The target is an anti-sigma factor antagonist from an Acidobacteriota bacterium.

Target sequence: MLEIKKEQVEPDIVVLHLSGRIGMGRTAEDLESAIQDLIQQNVSKVIVDLADVQRVDSTGFGTLVTSSQKLKRLSGEMRVVGAHGVVEEIAHSSQIPRIVPFHATLADAVAAFHSA

Starting nanobody, numbered sequentially along the chain: EVQLVESGGGLVQPGGSLRLSCTASGMISNILFMGWYRQAPGNQRELAATIFIGDVTLYADSVKGRFTISRDKNTVYLQMNSLKPEDTAVYYCHLFQLPSSDGTVEYWGQGTQVTVSS

Backbone model:
């Protein structure tokens, strides 16, 4: 089960606050749809906040990776914040951060968009 | 618990081609990515190519444009074209998966030798 709350933090930067789990079926579809809706609204700087996310399976990581590439093709970027527990361990031990930048805090991710 | 079986290595002349394959068997769960690392004599193991779920690929700069990674279910392929003597190495299949117990698990193959020499 996944809950998604949208927050605009700057005119061109939107945060998706996720709660629960990201995986197969409807949860990954819900995340993908939320990102597609932002793209249709001409928002291409997206922060995905995982602070309340306990689990991401391989389908969930796949959605993050493919959505990041979609945003990059539109001259945007996805950044991830708040990863913890096993999700953070996967980020540190894998190649995923080379595709989707991870930051410790929302403020760090916003600052990264400003220095780009 | 997961076994990776590589094949396709061998001796080839500069400019030649080889196709590596690696099949994962055993207790396969949620594969996040598969790929190939290589290690030349006297060097550390380095990334050659990785393919993620969703078919997003990552290549080392030294092989970009010459190597192509692809995946079909639990098998990953590395098409190696325009091979150079510098590509001589043992190539290791790599698998990263998310087991049901919330741990991360990675596996390595035994390695297959690729030798590019005239």
């Amino acid at each position: 089960m996944l809950e998604i709350k949208k927050e605009q933090v700057e005119p061109d930067i939107v945060v998706l606050h996720l709660s629960g789990r990201i995986g197969m079926g409807r949860t990954a579809e819900d995340l993908e749809s939320a990102i597609q809706d932002l793209i249709q609204q001409n928002v291409s700087k997206v922060i995905v906040d995982l602070a309340d996310v306990q689990r991401v399976d391989s389908t969930g990581f796949g959605t993050l990776v493919t959505s990041s590439q979609k945003l990059k093709r539109l001259s945007g970027e996805m950044r991830v914040v708040g990863a913890h527990g096993v999700v953070e361990e996967i980020a540190h031990s894998s190649q995923i951060p080379r595709i989707v930048p991870f930051h410790a805090t929302l403020a760090d991710a916003v600052a990264a968009f400003h220095s780009a | 618990e997961v076994q990776l079986v590589e094949s396709g290595g061998g001796l080839v002349q500069p400019g030649g081609s080889l196709r590596l394959s690696c099949t994962a068997s055993g207790m396969i769960s949620n594969i996040l990515f598969m790929g190939w690392y290589r290690q030349a004599p006297g060097n550390q193991r380095e990334l050659a190519a990785t393919i993620f779920i969703g078919d997003v690929t990552l290549y080392a700069d030294s092989v970009k444009g010459r190597f192509t990674i692809s995946r079909d279910k639990n098998t990953v392929y590395l098409q190696m074209n325009s091979l150079k003597p510098e590509d001589t190495a043992v190539y290791y299949c790599h698998l990263f998966q998310l087991p049901s117990s919330d741990g991360t698990v990675e596996y390595w193959g035994q390695g297959t030798q690729v030798t590019v020499s005239s």

All structures and outcomes here are computed predictions, with no affinity measurements behind them.

## Candidate 1

The binder receives Ile31Val/Asp102Gly. Ile31, in CDR1, only grazes the target's Ser58, and Asp102, in CDR3, has no lasting contact.

The pair is predicted to stabilize the complex, and both changes are carried forward. Val31 makes no consistent contact, while Gly102 brushes the target's Arg55. These contacts do not explain the gain, though glycine may let the loop settle more easily.

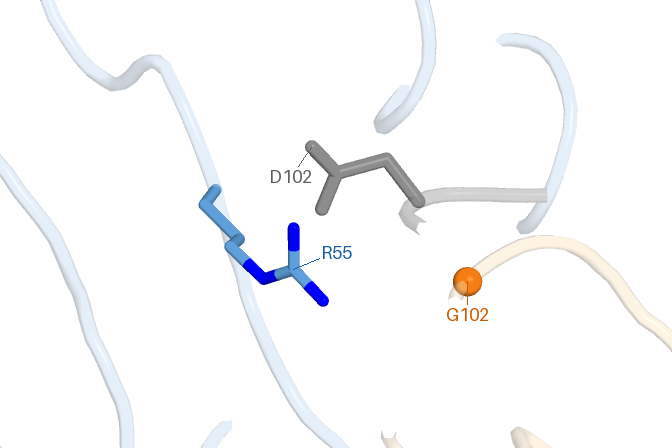
Asp102Gly is shown near the target's Arg55, with the old side chain in gray, the new residue in orange and the target in blue. Each close-up shows one of several predicted models, with close polar atoms joined by dashes; the discussion ignores those that don't recur across predictions.

## Candidate 2

Phe52His/Val56Leu alters CDR2. Phe52 rests against the target's Gln95, Ile96 and Ile99, and the binder's Val56 against target residues Val65, Thr66, Gln69 and Ile99.

Predicted binding is far weaker than for the best design so far, and both changes are dropped. The binder cannot be placed reliably. Histidine may be too polar for the isoleucines, or leucine too long for the space that valine fills.

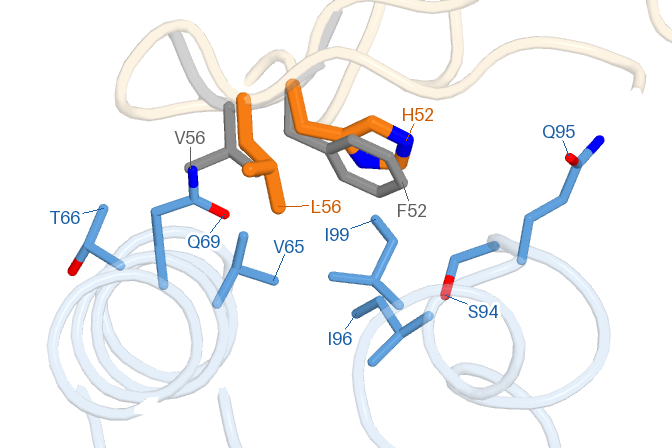
Phe52His/Val56Leu is shown with the target's Val65, Thr66, Gln69, Gln95, Ile96 and Ile99.

## Candidate 3

Val56Gln/Gly102Asp replaces the binder valine that lies against the target's Val65, Thr66, Gln69 and Ile99, and the glycine that skims the target's Arg55.

This candidate ranks far worse and is set aside. Its position on the target is uncertain. The starting design docks with Asp102, so suspicion falls mainly on Gln56, a longer, polar side chain at a partly hydrophobic site.

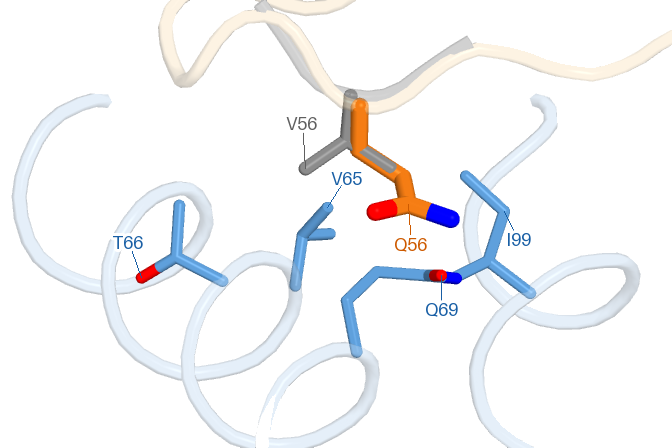
Val56Gln, laid onto the earlier design's pose, is shown with the target's Val65, Thr66, Gln69 and Ile99.

## Candidate 4

Both changes in Thr50Val/Phe52Asn lie in CDR2. Thr50 just reaches the target's Gln95, while Phe52 covers the target's Gln95, Ile96 and Ile99.

Predicted affinity falls, and neither change is kept. The binder docks differently, with Val50 against the target's Ser58 and Asn52 hydrogen-bonded to the target's Ser93 and Ser94. These polar contacts probably fail to make up for the ring's burial against the isoleucines.

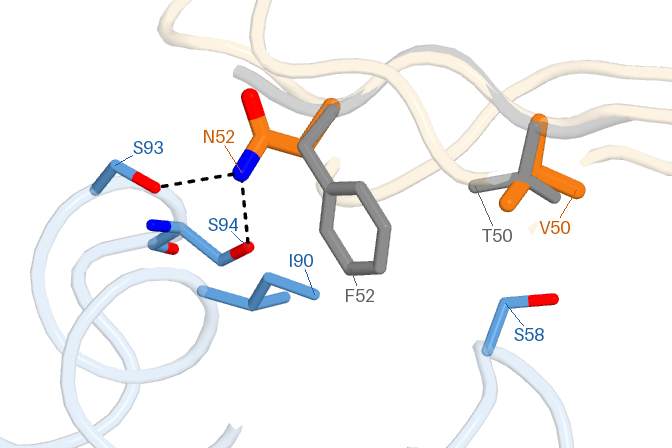
Thr50Val/Phe52Asn is shown with the target's Ser58, Ile90, Ser93 and Ser94, the old binder laid onto the new pose.

## Candidate 5

Leu58Pro/Phe96Leu spans two loops. Leu58, in CDR2, leans on the target's Arg98, and Phe96, at the base of CDR3, on the target's Ser93 and Ser94.

The combination is computed to be highly unfavorable and is discarded. No dependable binding arrangement emerges. Proline lacks a backbone NH and could distort the strand leaving CDR2, while leucine offers less surface than phenylalanine. Either could be responsible.

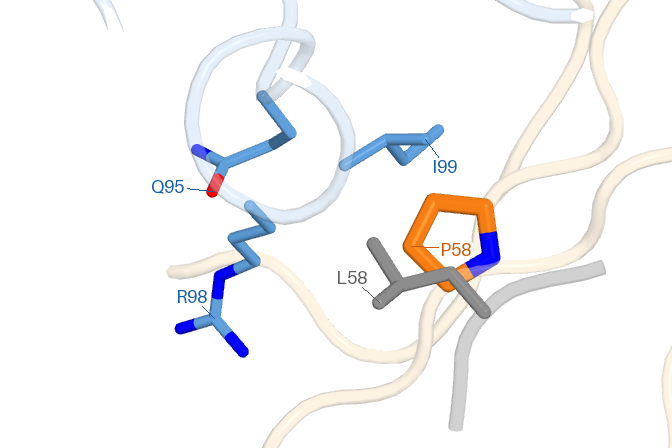
Leu58Pro is shown with the target's Gln95, Arg98 and Ile99.

## Candidate 6

In Phe52Tyr/Leu98Ile, the CDR2 ring that meets the target's Gln95, Ile96 and Ile99 gains a hydroxyl. The CDR3 leucine that meets the target's Ser58, Phe61 and Ile90 becomes its β-branched isomer.

Predicted binding is stronger, making this the best design so far. Tyr52 stays against both isoleucines and hydrogen-bonds to the backbone of the target's Ser94. Ile98 retains the leucine's partners, adds the target's Asp57, and hydrogen-bonds through its backbone to the target's Ser58, as the binder's Asn30 and Leu32 now do too. The gain plausibly comes from adding hydrogen bonds while preserving hydrophobic contact, though neither change can be credited alone.

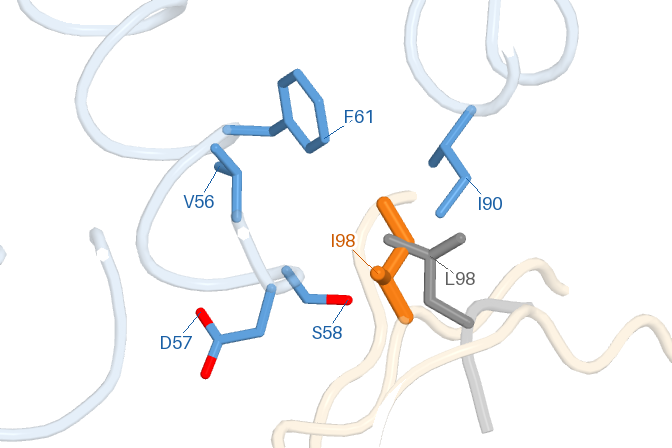
Leu98Ile is shown with the target's Val56, Asp57, Ser58, Phe61 and Ile90.

## Candidate 7

Next comes Leu32Phe/Tyr52Thr. Leu32, in CDR1, sits against the target's Ser58 and Phe61, with a backbone hydrogen bond to the serine. Tyr52 links the target's Ser94 backbone, Ile96 and Ile99.

The changes are predicted to destabilize the complex greatly and are not retained. The binder shifts, Phe32 finds no regular partner, and Thr52 moves to the target's Ser93 and Ser94. The binder's Ile53 also leaves the target's Ser58 and Gly62. Threonine is probably too small to replace the ring, and phenylalanine may not fit where leucine does.

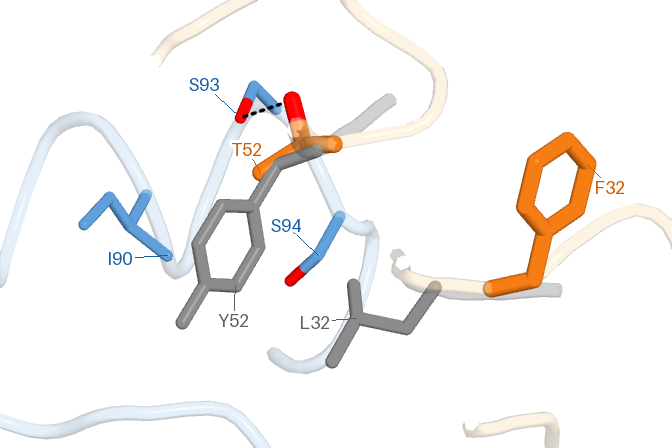
Leu32Phe/Tyr52Thr is shown with the target's Ile90, Ser93 and Ser94, the old binder laid onto the new pose.

## Candidate 8

Asn30Thr/Val31Gln changes neighbors in CDR1. The backbone of Asn30 hydrogen-bonds to the target's Ser58, which Val31 touches only lightly.

Predicted affinity is about the same, so the best design so far stands. Gln31 reaches the target's Met24, hydrogen-bonds to its Thr59 and takes over a backbone bond to its Ser58. Meanwhile the binder's Thr30 is disengaged and Leu32 loses its contacts. The loop appears to trade one grip for another of similar value.

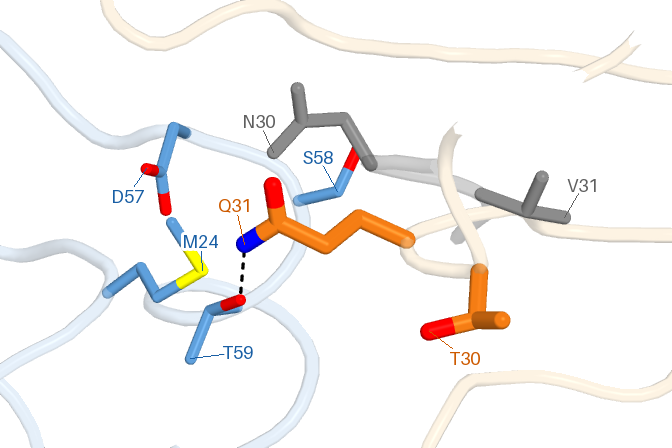
Asn30Thr/Val31Gln is shown with the target's Met24, Asp57, Ser58 and Thr59.

## Candidate 9

Ser101Tyr/Thr104Phe brings aromatic rings into CDR3. Ser101 makes a backbone hydrogen bond to the target's Arg55, and Thr104 lies against the target's Ile90.

The ranking hardly moves, and the changes are not adopted. Phe104 spreads over the target's Glu89, Ile90 and Ser93, but Tyr101 only skims Arg55. The CDR1 backbone bonds to the target's Ser58 also disappear. Added surface and lost hydrogen bonds may roughly cancel.

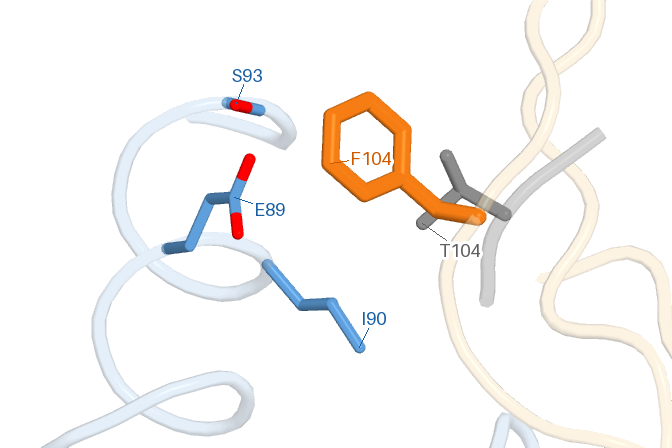
Thr104Phe is shown with the target's Glu89, Ile90 and Ser93.

## Candidate 10

Tyr52Leu/Ser100Arg replaces the CDR2 ring that engages the target's Ser94, Ile96 and Ile99, and a CDR3 serine that hydrogen-bonds to the target's Arg55 and Asp57.

Predicted affinity falls sharply, so both original residues stay. Leu52 lies against the target's Val65 instead. Arg100 contacts the target's Met24 and Asp57 without the serine's hydrogen bonds, despite being opposite in charge to the aspartate. Hydrophobicity alone may not suffice at binder position 52, although the loss could also arise at position 100.

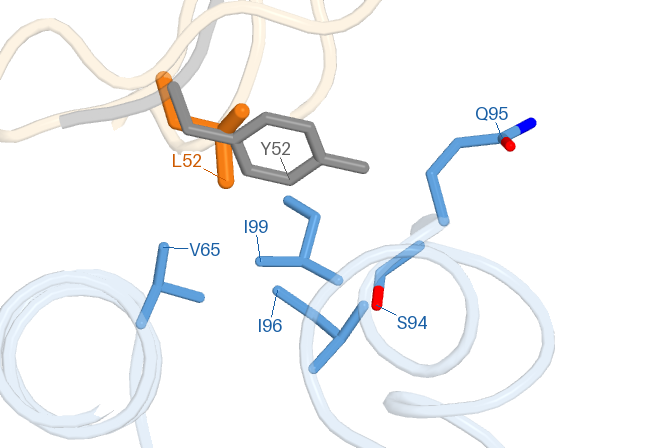
Tyr52Leu is shown with the target's Val65, Ser94, Gln95, Ile96 and Ile99.

## Candidate 11

Leu58Tyr/Gly103Val enlarges the binder's Leu58, which rests on the target's Arg98, and Gly103, which makes glancing contact with the target's Ile90.

The candidate ranks worse and is left behind. Tyr58 hydrogen-bonds to the target's Arg98 and reaches its Ile99, while Val103 holds no contact. Elsewhere, the binder's Tyr52 leaves the target's Ile96, Tyr59 loses its backbone bond to Arg98, and Ser100 loses its bond to Asp57. The added bulk may cost more across the interface than it gains locally.

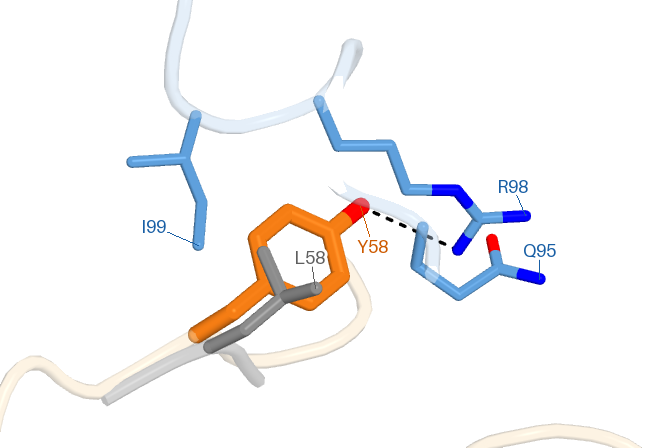
Leu58Tyr is shown with the target's Gln95, Arg98 and Ile99.

## Candidate 12

Leu32Thr/Tyr52Phe shortens the CDR1 leucine that lies on the target's Ser58 and Phe61. It also removes the hydroxyl from the CDR2 ring, which is hydrogen-bonded to the target's Ser94 backbone.

This pair is computed to be strongly unfavorable and is not kept. Thr32 loses touch with the target, and Phe52 contacts the target's Val65 and Ile99 without the hydrogen bond. Earlier designs accommodate Phe52, so the small, polar Thr32 may account for part of the drop.

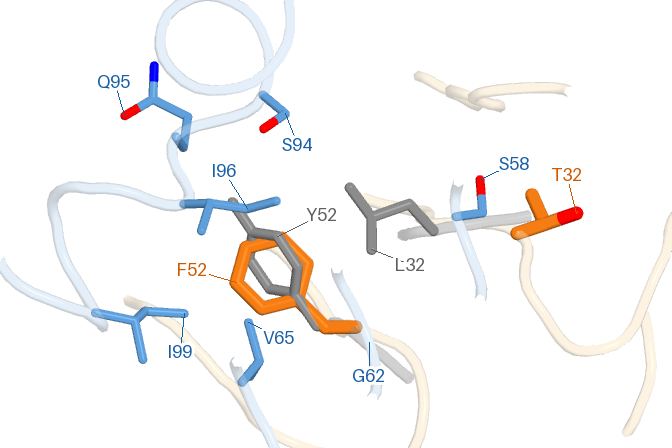
Leu32Thr/Tyr52Phe is shown with the target's Ser58, Gly62, Val65, Ser94, Ile96 and Ile99.

## Candidate 13

Leu32Phe/Leu58Glu replaces the binder leucines that touch, respectively, the target's Ser58 and Phe61 and the target's Arg98.

Predicted binding is much weaker, and the leucines remain. No trustworthy docking is found, so there is no evidence that Glu58 pairs with the arginine. Phe32 also appears in candidate 7, which suggests a poor fit, but it is never tested alone.

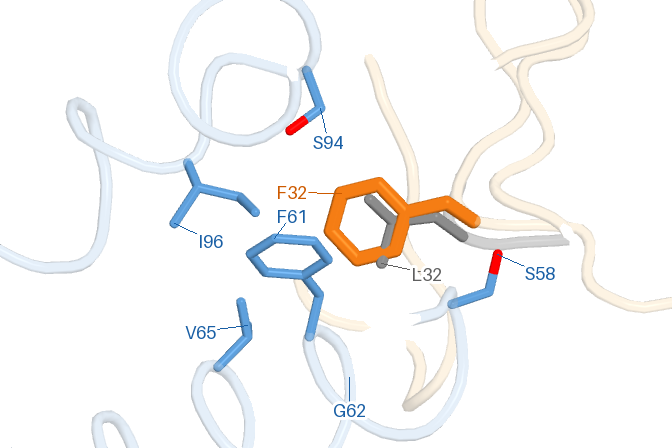
Leu32Phe is shown with the target's Ser58, Phe61, Gly62, Val65, Ser94 and Ile96.

## Candidate 14

Ile53Leu/Ser101Thr makes conservative changes. Ile53, in CDR2, lies along the target's helix at Ser58 and Gly62, and the backbone of the binder's Ser101 bonds to the target's Arg55.

Predicted stability is essentially unchanged, and the best design so far is retained. Both new residues reproduce the old contacts. Leucine presumably covers the small helix residues as well as isoleucine does, and threonine can supply the same backbone bond as serine.

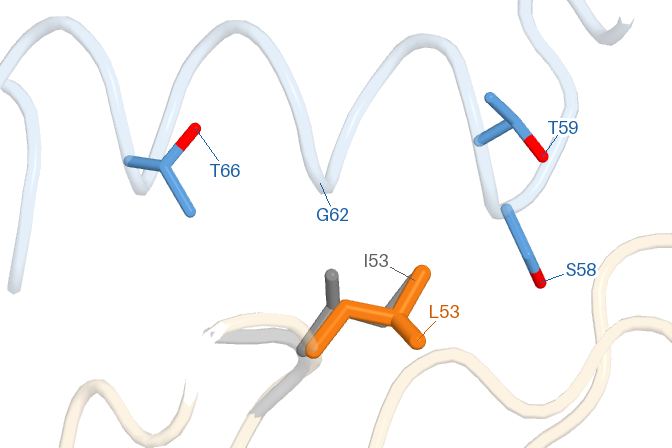
Ile53Leu is shown with the target's Ser58, Thr59, Gly62 and Thr66.

## Candidate 15

Gln97Ile/Glu106Gln alters the flanks of CDR3. Gln97 has only marginal contact with the target's Ser58, and Glu106 has no persistent partner on the target.

Predicted affinity rises, and both changes are carried forward. Ile97 and Gln106 are no more engaged than their predecessors, but the binder's Ser100 now nestles against the target's Asp57. Direct contacts explain little here. A β-branched residue or the removal of a charge may help position the loop.

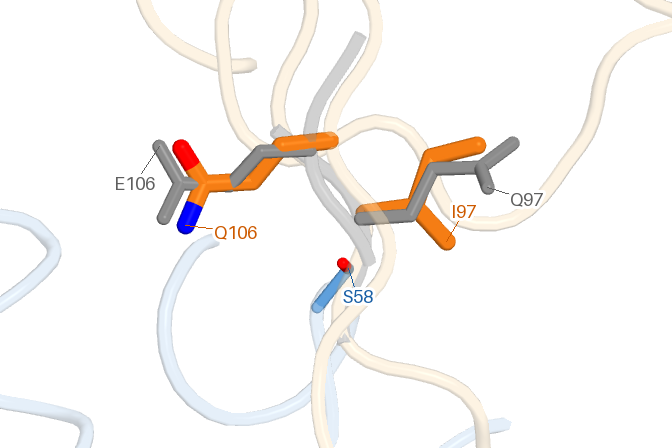
Gln97Ile/Glu106Gln is shown with the target's Ser58.

## Candidate 16

Ser101Asp/Thr104Gly changes the CDR3 serine whose backbone bonds to the target's Arg55 and the threonine that rests on the target's Ile90.

The pair is predicted to destabilize the complex and is dropped. Asp101 only brushes the target's Arg21 and Arg55, forming no steady salt bridge, and Gly104 scarcely reaches Ile90. The binder's Ser100 also loosens against Asp57. Losing both the hydrogen bond and the side-chain contact probably leaves CDR3 less well anchored.

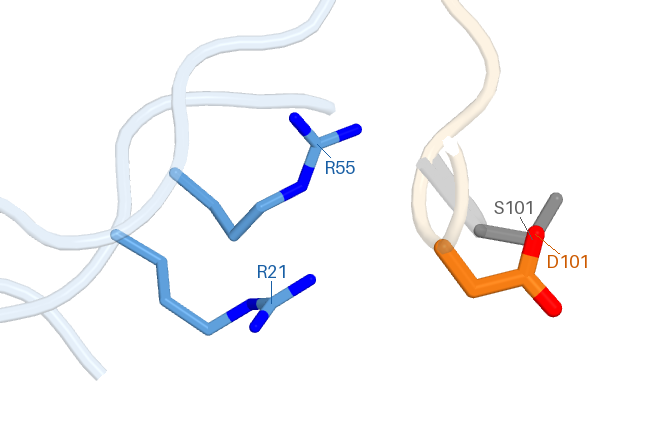
Ser101Asp is shown with the target's Arg21 and Arg55.

## What the predictions favor

The best design overall is candidate 15, which carries Ile31Val/Phe52Tyr/Gln97Ile/Leu98Ile/Asp102Gly/Glu106Gln. It ranks far better than the start, and its interface is predicted with confidence.

Final sequence: EVQLVESGGGLVQPGGSLRLSCTASGMISNVLFMGWYRQAPGNQRELAATIYIGDVTLYADSVKGRFTISRDKNTVYLQMNSLKPEDTAVYYCHLFIIPSSGGTVQYWGQGTQVTVSS

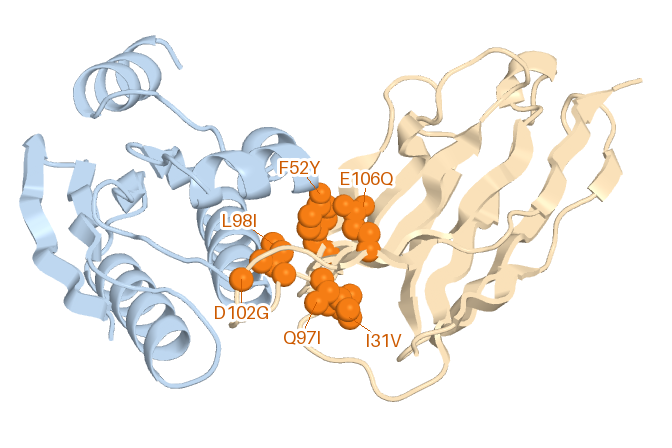
The final complex is shown with the target in pale blue, the binder in pale orange and the side chains that differ from the start as orange spheres.

The predictions favor a binder that covers the target's exposed hydrophobic helix residues and adds hydrogen bonds around them. Binder position 52 does best with an aromatic ring on the target's Ile96 and Ile99, preferably tyrosine, which also bonds to the Ser94 backbone. Ile98 and Leu32 of the binder suit the target's Phe61 and Ser58, and that serine also draws backbone hydrogen bonds from CDR1 and CDR3.

Around this core, the favored binder residues are a compact valine at 56, isoleucine or leucine at 53, leucine at 58 and phenylalanine at 96. The target's Arg55 and Asp57 are well served by small hydroxyl residues at binder positions 100 and 101, and its Ile90 by threonine or phenylalanine at 104.

Because every change comes paired with another, the cautions are inferences. The predictions argue against replacing the binder's ring at 52 with a smaller side chain, lengthening Val56, or exchanging Leu32 for phenylalanine or threonine. They also argue against adding a charge simply because the target has an opposite one nearby: every candidate with Glu58, Arg100 or Asp101 ranks worse.